Client: Which surface does my minibinder cover on this WYL domain-containing protein from Bacillaceae?

Target: MVKQLEKARKEKRPIEIIYVKKDNAVSQRTILVYGVTDTYIKAYCLKKKQPRIFKLDSILAASFVKKTYPLYA

Starting binder: QSIAAMVRRALRFLRRMLRQARRSGSVRSLKRARRAHRYAYNVYRRQARQVDSKRDRRVLLRAVRKIGRLLRIIARLLRALGAGGADDDDDDDD

In silico complex, binder last:
């Protein structure tokens, strides 16, 4: 997972994550990663249009978005 | 952290969430569990096409099959409660 997040950061590619919120609800986020550590990532959340920190332990799943989504550079 | 570790952690969370939803008997809790399982299912299917490692792909596809079986269980539980309809789109996160 960290390797894929670092590739997303390096290539400036949007990535979709499945994230556990503090109330144990699950949400989907499409993000642009600009920092990766062993415990968290720094990202720009495209839906909220603001920076956000996501704990790696709270990420259930991650993948690159489809190629047919050229909505951002 | 490996893809296998991420998947194990995710399956543990999803199993706990479903167990709690079953104990409550709540349509809302079952629909929340269904949404979480659907999200993981879809992302893991896509991720399996993107990883270079045959081992990681097998881990992801095995997880997809397991989550698929759980989704069928959740569908049956919701039908038994008269609530097999569309999800509540209550995604109001920050």
């Amino acid at each position: 997972m960290v390797k894929q997040l670092e590739k997303a950061r390096k290539e400036k590619r949007p990535i979709e994550i499945i994230y556990v919120k503090k109330d144990n609800a699950v949400s989907q986020r499409t993000i642009l990663v600009y920092g990766v550590t062993d415990t968290y990532i720094k990202a720009y959340c495209l839906k909220k249009k603001q920076p956000r920190i996501f704990k790696l332990d709270s990420i259930l799943a991650a993948s690159f978005v489809k190629k047919t989504y050229p909505l951002y550079a | 952290q490996s893809i296998a570790a991420m998947v194990r952690r995710a399956l543990r969370f999803l199993r706990r969430m479903l167990r709690q939803a079953r104990r409550s008997g709540s349509v809302r809790s079952l629909k929340r569990a269904r949404r979480a399982h659907r999200y993981a299912y879809n992302v893991y299917r896509r991720q399996a096409r993107q990883v270079d490692s045959k081992r990681d792909r097998r881990v992801l596809l095995r997880a997809v099959r397991k989550i698929g079986r759980l989704l069928r269980i959740i569908a049956r539980l919701l039908r038994a409660l008269g609530a097999g309809g569309a999800d509540d789109d209550d995604d109001d996160d920050d």

Consultant: Its first two helices lie across the target's strands, covering hydrophobic I18, V20, V26, L60 and A61, along with polar Q4, E16, Q28 and S63. All structures and binding outcomes here come from computation, not measurement.

Client: What does F to E at binder position 13 do?

Consultant: It is predicted to be strongly deleterious. F13, in the first helix, rests against the target's V20, V26 and L60, while the glutamate variant has no reliable placement. Burying a charge among those hydrophobic side chains is probably costly.

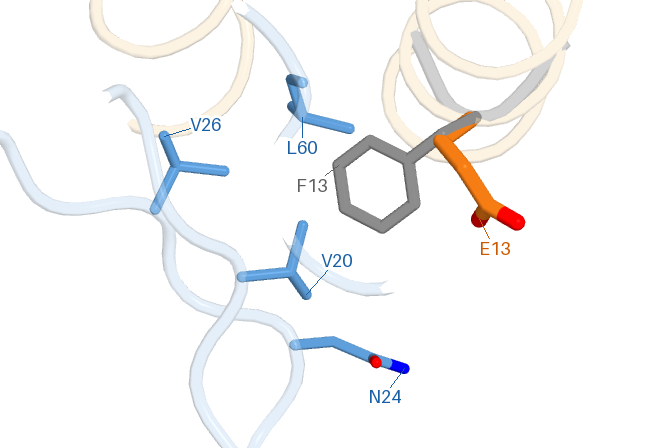
F to E at position 13, overlaid on the earlier pose near target V20, V26 and L60, with the old side chain gray, the new orange and target residues blue. Throughout, dashed lines are the polar contacts of just the one model drawn; a bond that most other predictions lack is treated as absent in the text.

Client: How about M to F at position 6 with R to S at position 46?

Consultant: That variant ranks lower. In the first helix, F6 keeps methionine's contacts with target M1 and L60 and adds I59. In the second, S46 still hydrogen bonds to target S63 but loses arginine's salt bridge with E16. That loss may be the cost, though neither substitution appears alone.

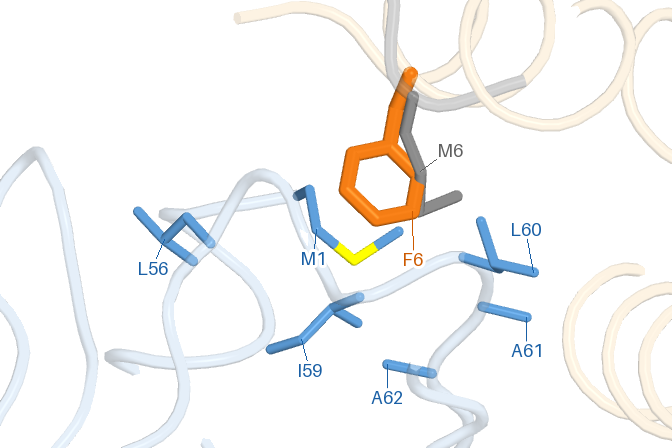
M to F at position 6, beside target M1, I59 and L60.

Client: And A to V at position 10 with Y to W at position 39?

Consultant: Predicted binding is much weaker, and the binder's position becomes uncertain. Originally, A10 in the first helix touches target L60, and Y39 in the second lies along I18, V26, S27 and Q28. Both replacements are larger, so either could crowd the interface.

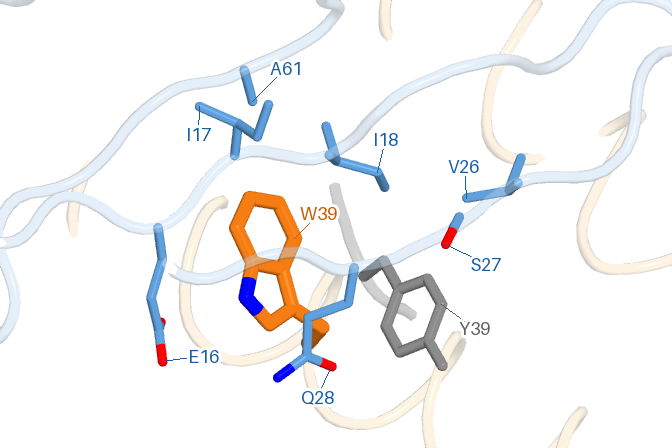
Y to W at position 39, near target I18, V26, S27 and Q28.

Client: What about Y to L at position 39?

Consultant: This is predicted to be beneficial, and the variant becomes the current lead. Leucine keeps target I18 and Q28 while giving up V26 and S27. A smaller aliphatic side chain may sit more comfortably here than the ring, despite covering less surface.

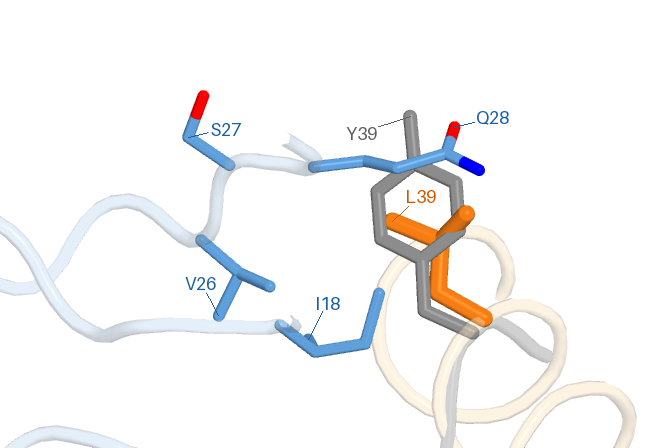
Y to L at position 39, with target I18, V26, S27 and Q28.

Client: With L39 in place, what of A to R at position 10 and R to Y at position 46?

Consultant: The pair ranks far lower than the current lead, with no dependable model of the complex. Arginine puts a long, charged side chain where alanine meets target L60, and tyrosine cannot reproduce R46's salt bridge with target E16. Either could be responsible.

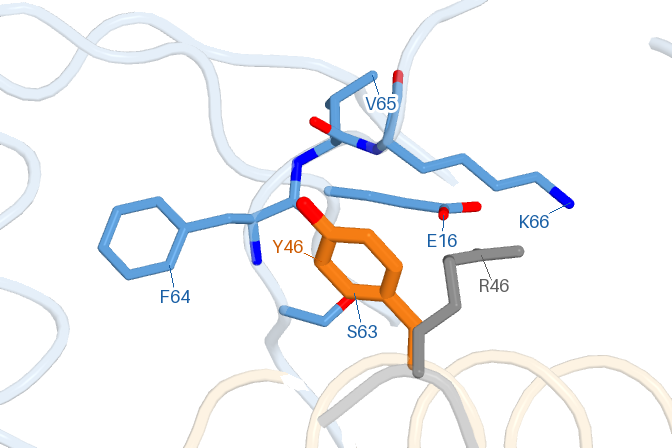
R to Y at position 46, overlaid on the earlier pose near target E16 and S63.

Client: Suppose we combine F to Q at position 13 with Q to W at position 47?

Consultant: The variant is predicted to bind far more weakly. Q13 only grazes target V20, leaving V26 and L60. W47, in the second helix, still hydrogen bonds to target Q4 but loses the bond to A62's backbone. Binder Q1 and M6 lose contacts too, so the disturbance seems to spread.

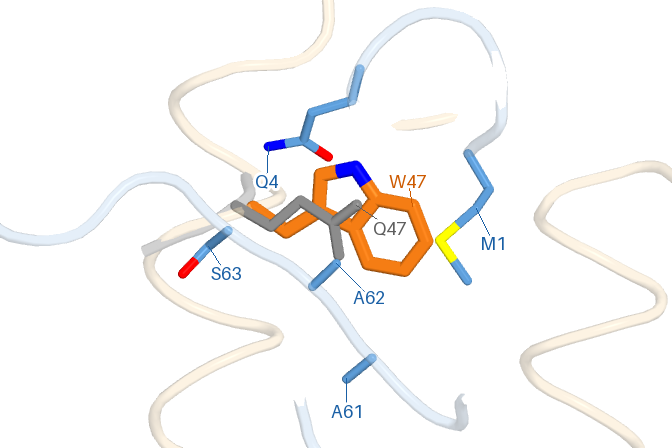
Q to W at position 47, near target Q4 and A62.

Client: And F to L at position 13 with Q to N at position 50?

Consultant: Together they are predicted to be highly deleterious. L13 keeps target V20 and L60 but trades V26 for S58. Binder L14 and M17 gain contacts while M6 loses some, suggesting that the first helix shifts. In the second, the shorter N50 loses glutamine's hydrogen bonds to target Q4 and the F64 backbone.

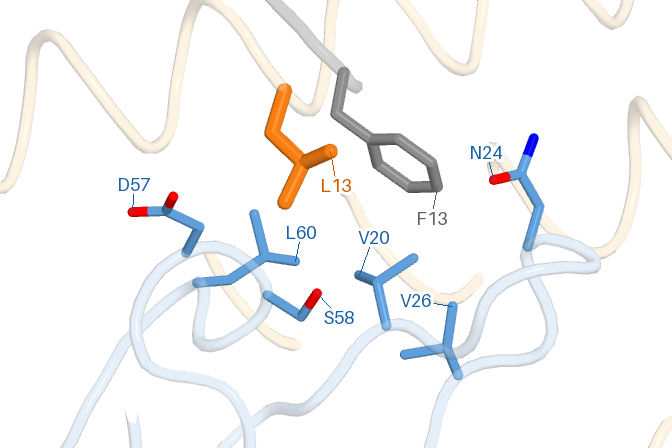
F to L at position 13, among target V20, V26, S58 and L60.

Client: How does I to V at position 3 fare with L to I at position 39?

Consultant: It ranks much lower. I3, in the first helix, only brushes target M1, and valine makes no lasting contact. I39 meets target I18 and Q28 just as leucine does. Elsewhere, polar contacts appear while binder R9 loses its hydrogen bond to target L56. The contacts don't readily explain so large a drop.

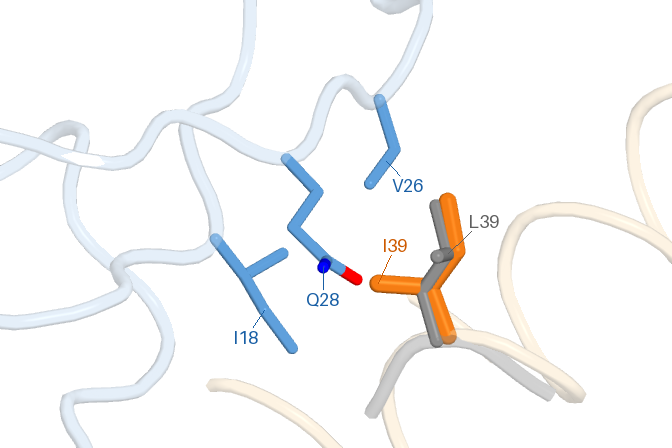
L to I at position 39, beside target I18, V26 and Q28.

Client: What about F to W at position 13 with L to K at position 39?

Consultant: Predicted binding is far weaker, and no convincing arrangement emerges. Tryptophan may be too bulky for phenylalanine's place among target V20, V26 and L60, while lysine brings a charge toward I18. Their effects can't be separated.

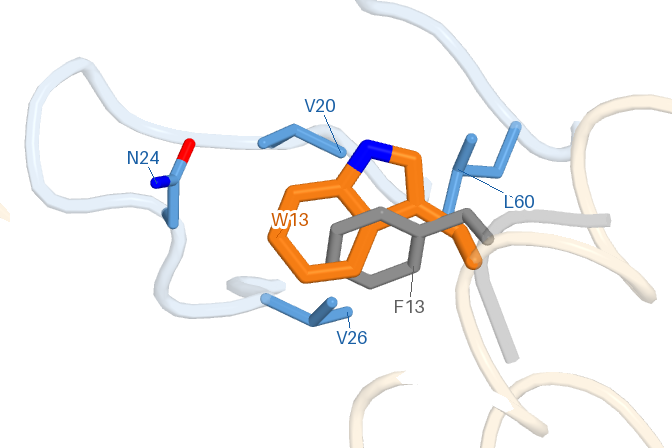
F to W at position 13, near target V20, V26 and L60.

Client: And F to M at position 13 alone?

Consultant: Methionine ranks lower. Like leucine, it touches target V20, S58 and L60 but misses V26. Again binder L14 and M17 gain contacts while M6 leaves target L60 and A61. Hydrophobicity alone seems insufficient, and phenylalanine's shape probably helps seat the helix.

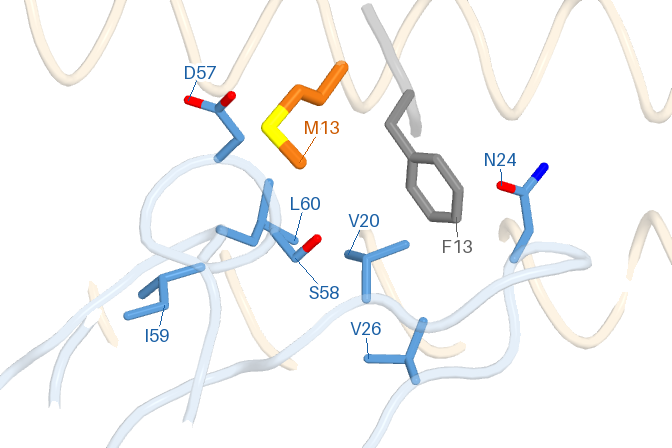
F to M at position 13, among target V20, V26, S58 and L60.

Client: What happens with R to K at position 9?

Consultant: The variant is predicted to bind more weakly. R9, in the first helix, lies against target D57 and hydrogen bonds to the L56 backbone. Lysine exchanges that for a salt bridge with D57. The charge is unchanged, so arginine's reach or broad guanidinium group may be what matters.

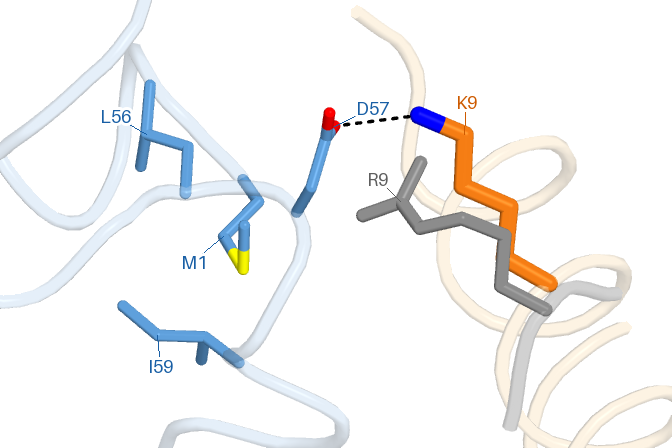
R to K at position 9, near target L56 and D57.

Client: How about A to V at position 40 with V to S at position 43?

Consultant: Predicted binding is stronger, making this the current lead. Both sit in the second helix. V40 reaches target L60, where alanine has no stable contact. S43 gives up valine's packing against target E16, I18, A61 and A62 for a hydrogen bond to S63. The added hydrophobic contact, the new bond or both may account for the gain.

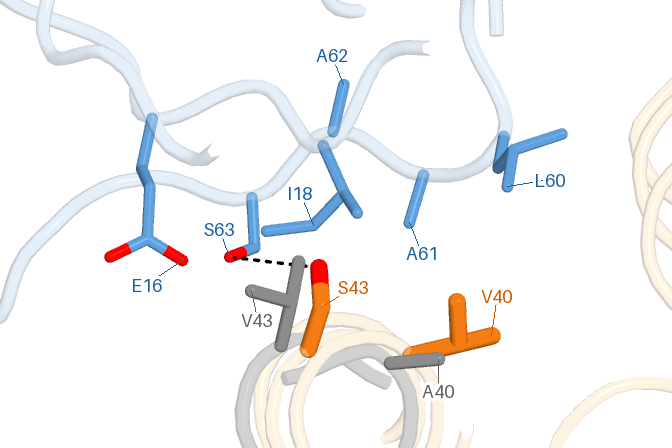
A to V at position 40 and V to S at position 43, near target I18, L60, A61 and S63.

Client: Carrying V40 and S43 forward, what about R to K at position 9 with S to L at position 43?

Consultant: That combination is predicted to be deleterious. K9 keeps target D57 and adds L60, plus backbone hydrogen bonds to L56 and I59. L43 spreads over target E16 to I18 and A61 to S63, but both serine's and binder R46's hydrogen bonds to S63 disappear. Since lysine also ranks lower alone, leucine's share is unclear.

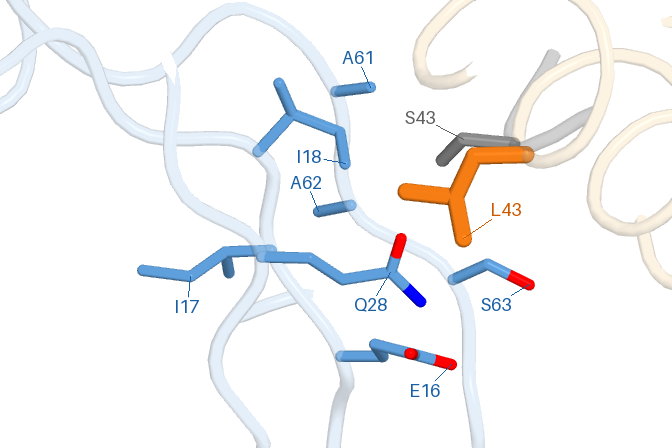
S to L at position 43, against target E16, I18, A61 and S63.

Client: And just S to F at position 43?

Consultant: It ranks lower than the current lead. Phenylalanine covers the same target residues as leucine and loses the S63 hydrogen bond. Meanwhile binder A10 leaves target L60, and binder L39 leaves I18 and Q28. The ring may prop the binder away from its neighboring contacts.

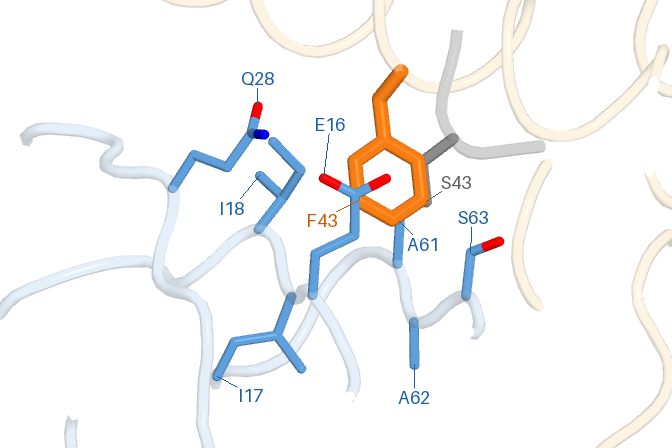
S to F at position 43, against target E16, I18, A61 and S63.

Client: What does Q to N at position 1 do?

Consultant: The substitution is predicted to be neutral, so the current lead stands. At the binder's N-terminal loop, either amide touches target V2, and the difference in length appears unimportant.

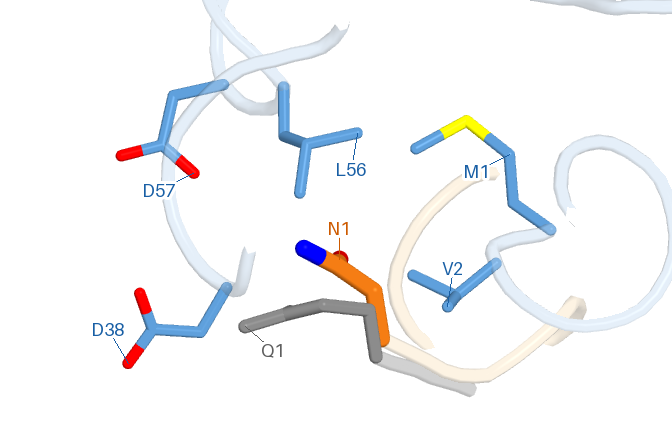
Q to N at position 1, near target M1 and V2.

Client: And Y to H at position 44 with Q to E at position 47?

Consultant: Predicted binding is essentially unchanged, and neither is adopted. In the second helix, H44 stays against target A61 but loses the hydrogen bond to L60's backbone. E47 stays against target Q4 but loses the bonds to Q4 and A62's backbone. Those bonds may add little overall, or binder S43's new contact with target I18 may compensate.

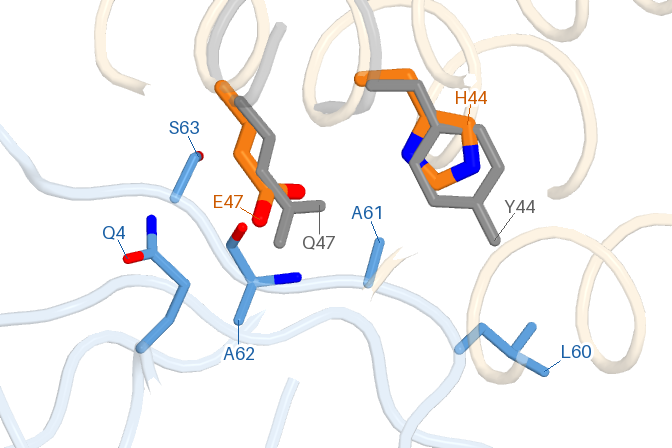
Y to H at position 44 and Q to E at position 47, near target Q4, L60, A61 and A62.

Client: How about R to K at position 35?

Consultant: It ranks about the same, so arginine stays. R35, in the second helix, hydrogen bonds to the backbone of target V26, which lysine scarcely reaches. Binder S43 again picks up target I18, and binder Q1 loses V2. The arginine's bond seems dispensable.

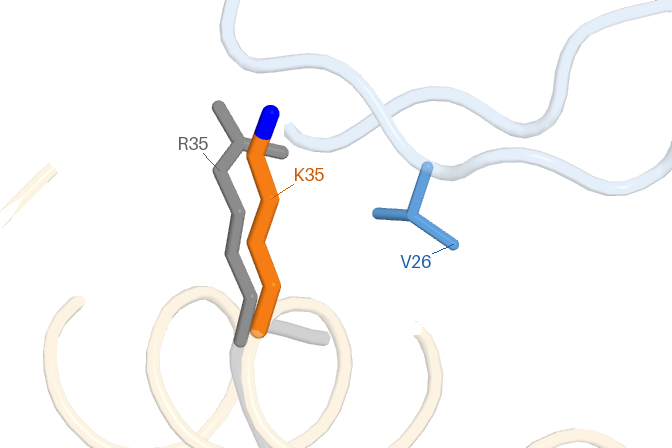
R to K at position 35, beside target V26.

Client: Which design is best overall?

Consultant: The one combining Y to L at position 39, A to V at position 40 and V to S at position 43. It ranks far higher than the start, and its interface is predicted with confidence.

Final binder: QSIAAMVRRALRFLRRMLRQARRSGSVRSLKRARRAHRLVYNSYRRQARQVDSKRDRRVLLRAVRKIGRLLRIIARLLRALGAGGADDDDDDDD

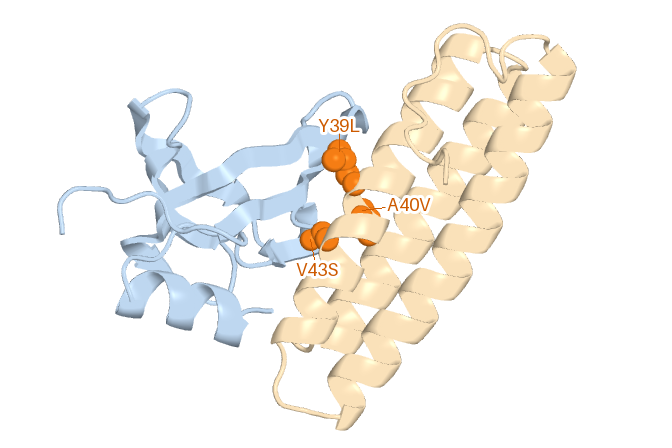
The final complex, with the target pale blue, the binder pale orange and side chains that differ from the start as orange spheres.

Client: So what does this target want from a binder?

Consultant: The predictions favor a closely fitted hydrophobic center. Binder F13 spans target V20, V26 and L60, with M6, A10 and V40 also meeting L60, and L39 against I18 and Q28. They favor small, polar S43 facing target S63, in combination with V40, and arginine at position 9 beside target D57. R46 pairing with target E16 and Q50 bonding to target Q4 and F64 look worth keeping, though that evidence, like the case for M6 and A10, comes only from paired substitutions.

Positions 1 and 35 tolerate conservative changes, as do 44 and 47 together. The predictions argue against replacing F13, especially with a charged residue, and against bulk at 43 or probably at 10 and 39. Extra contacts alone are no guide, since a larger side chain can touch more of this target while displacing its neighbors.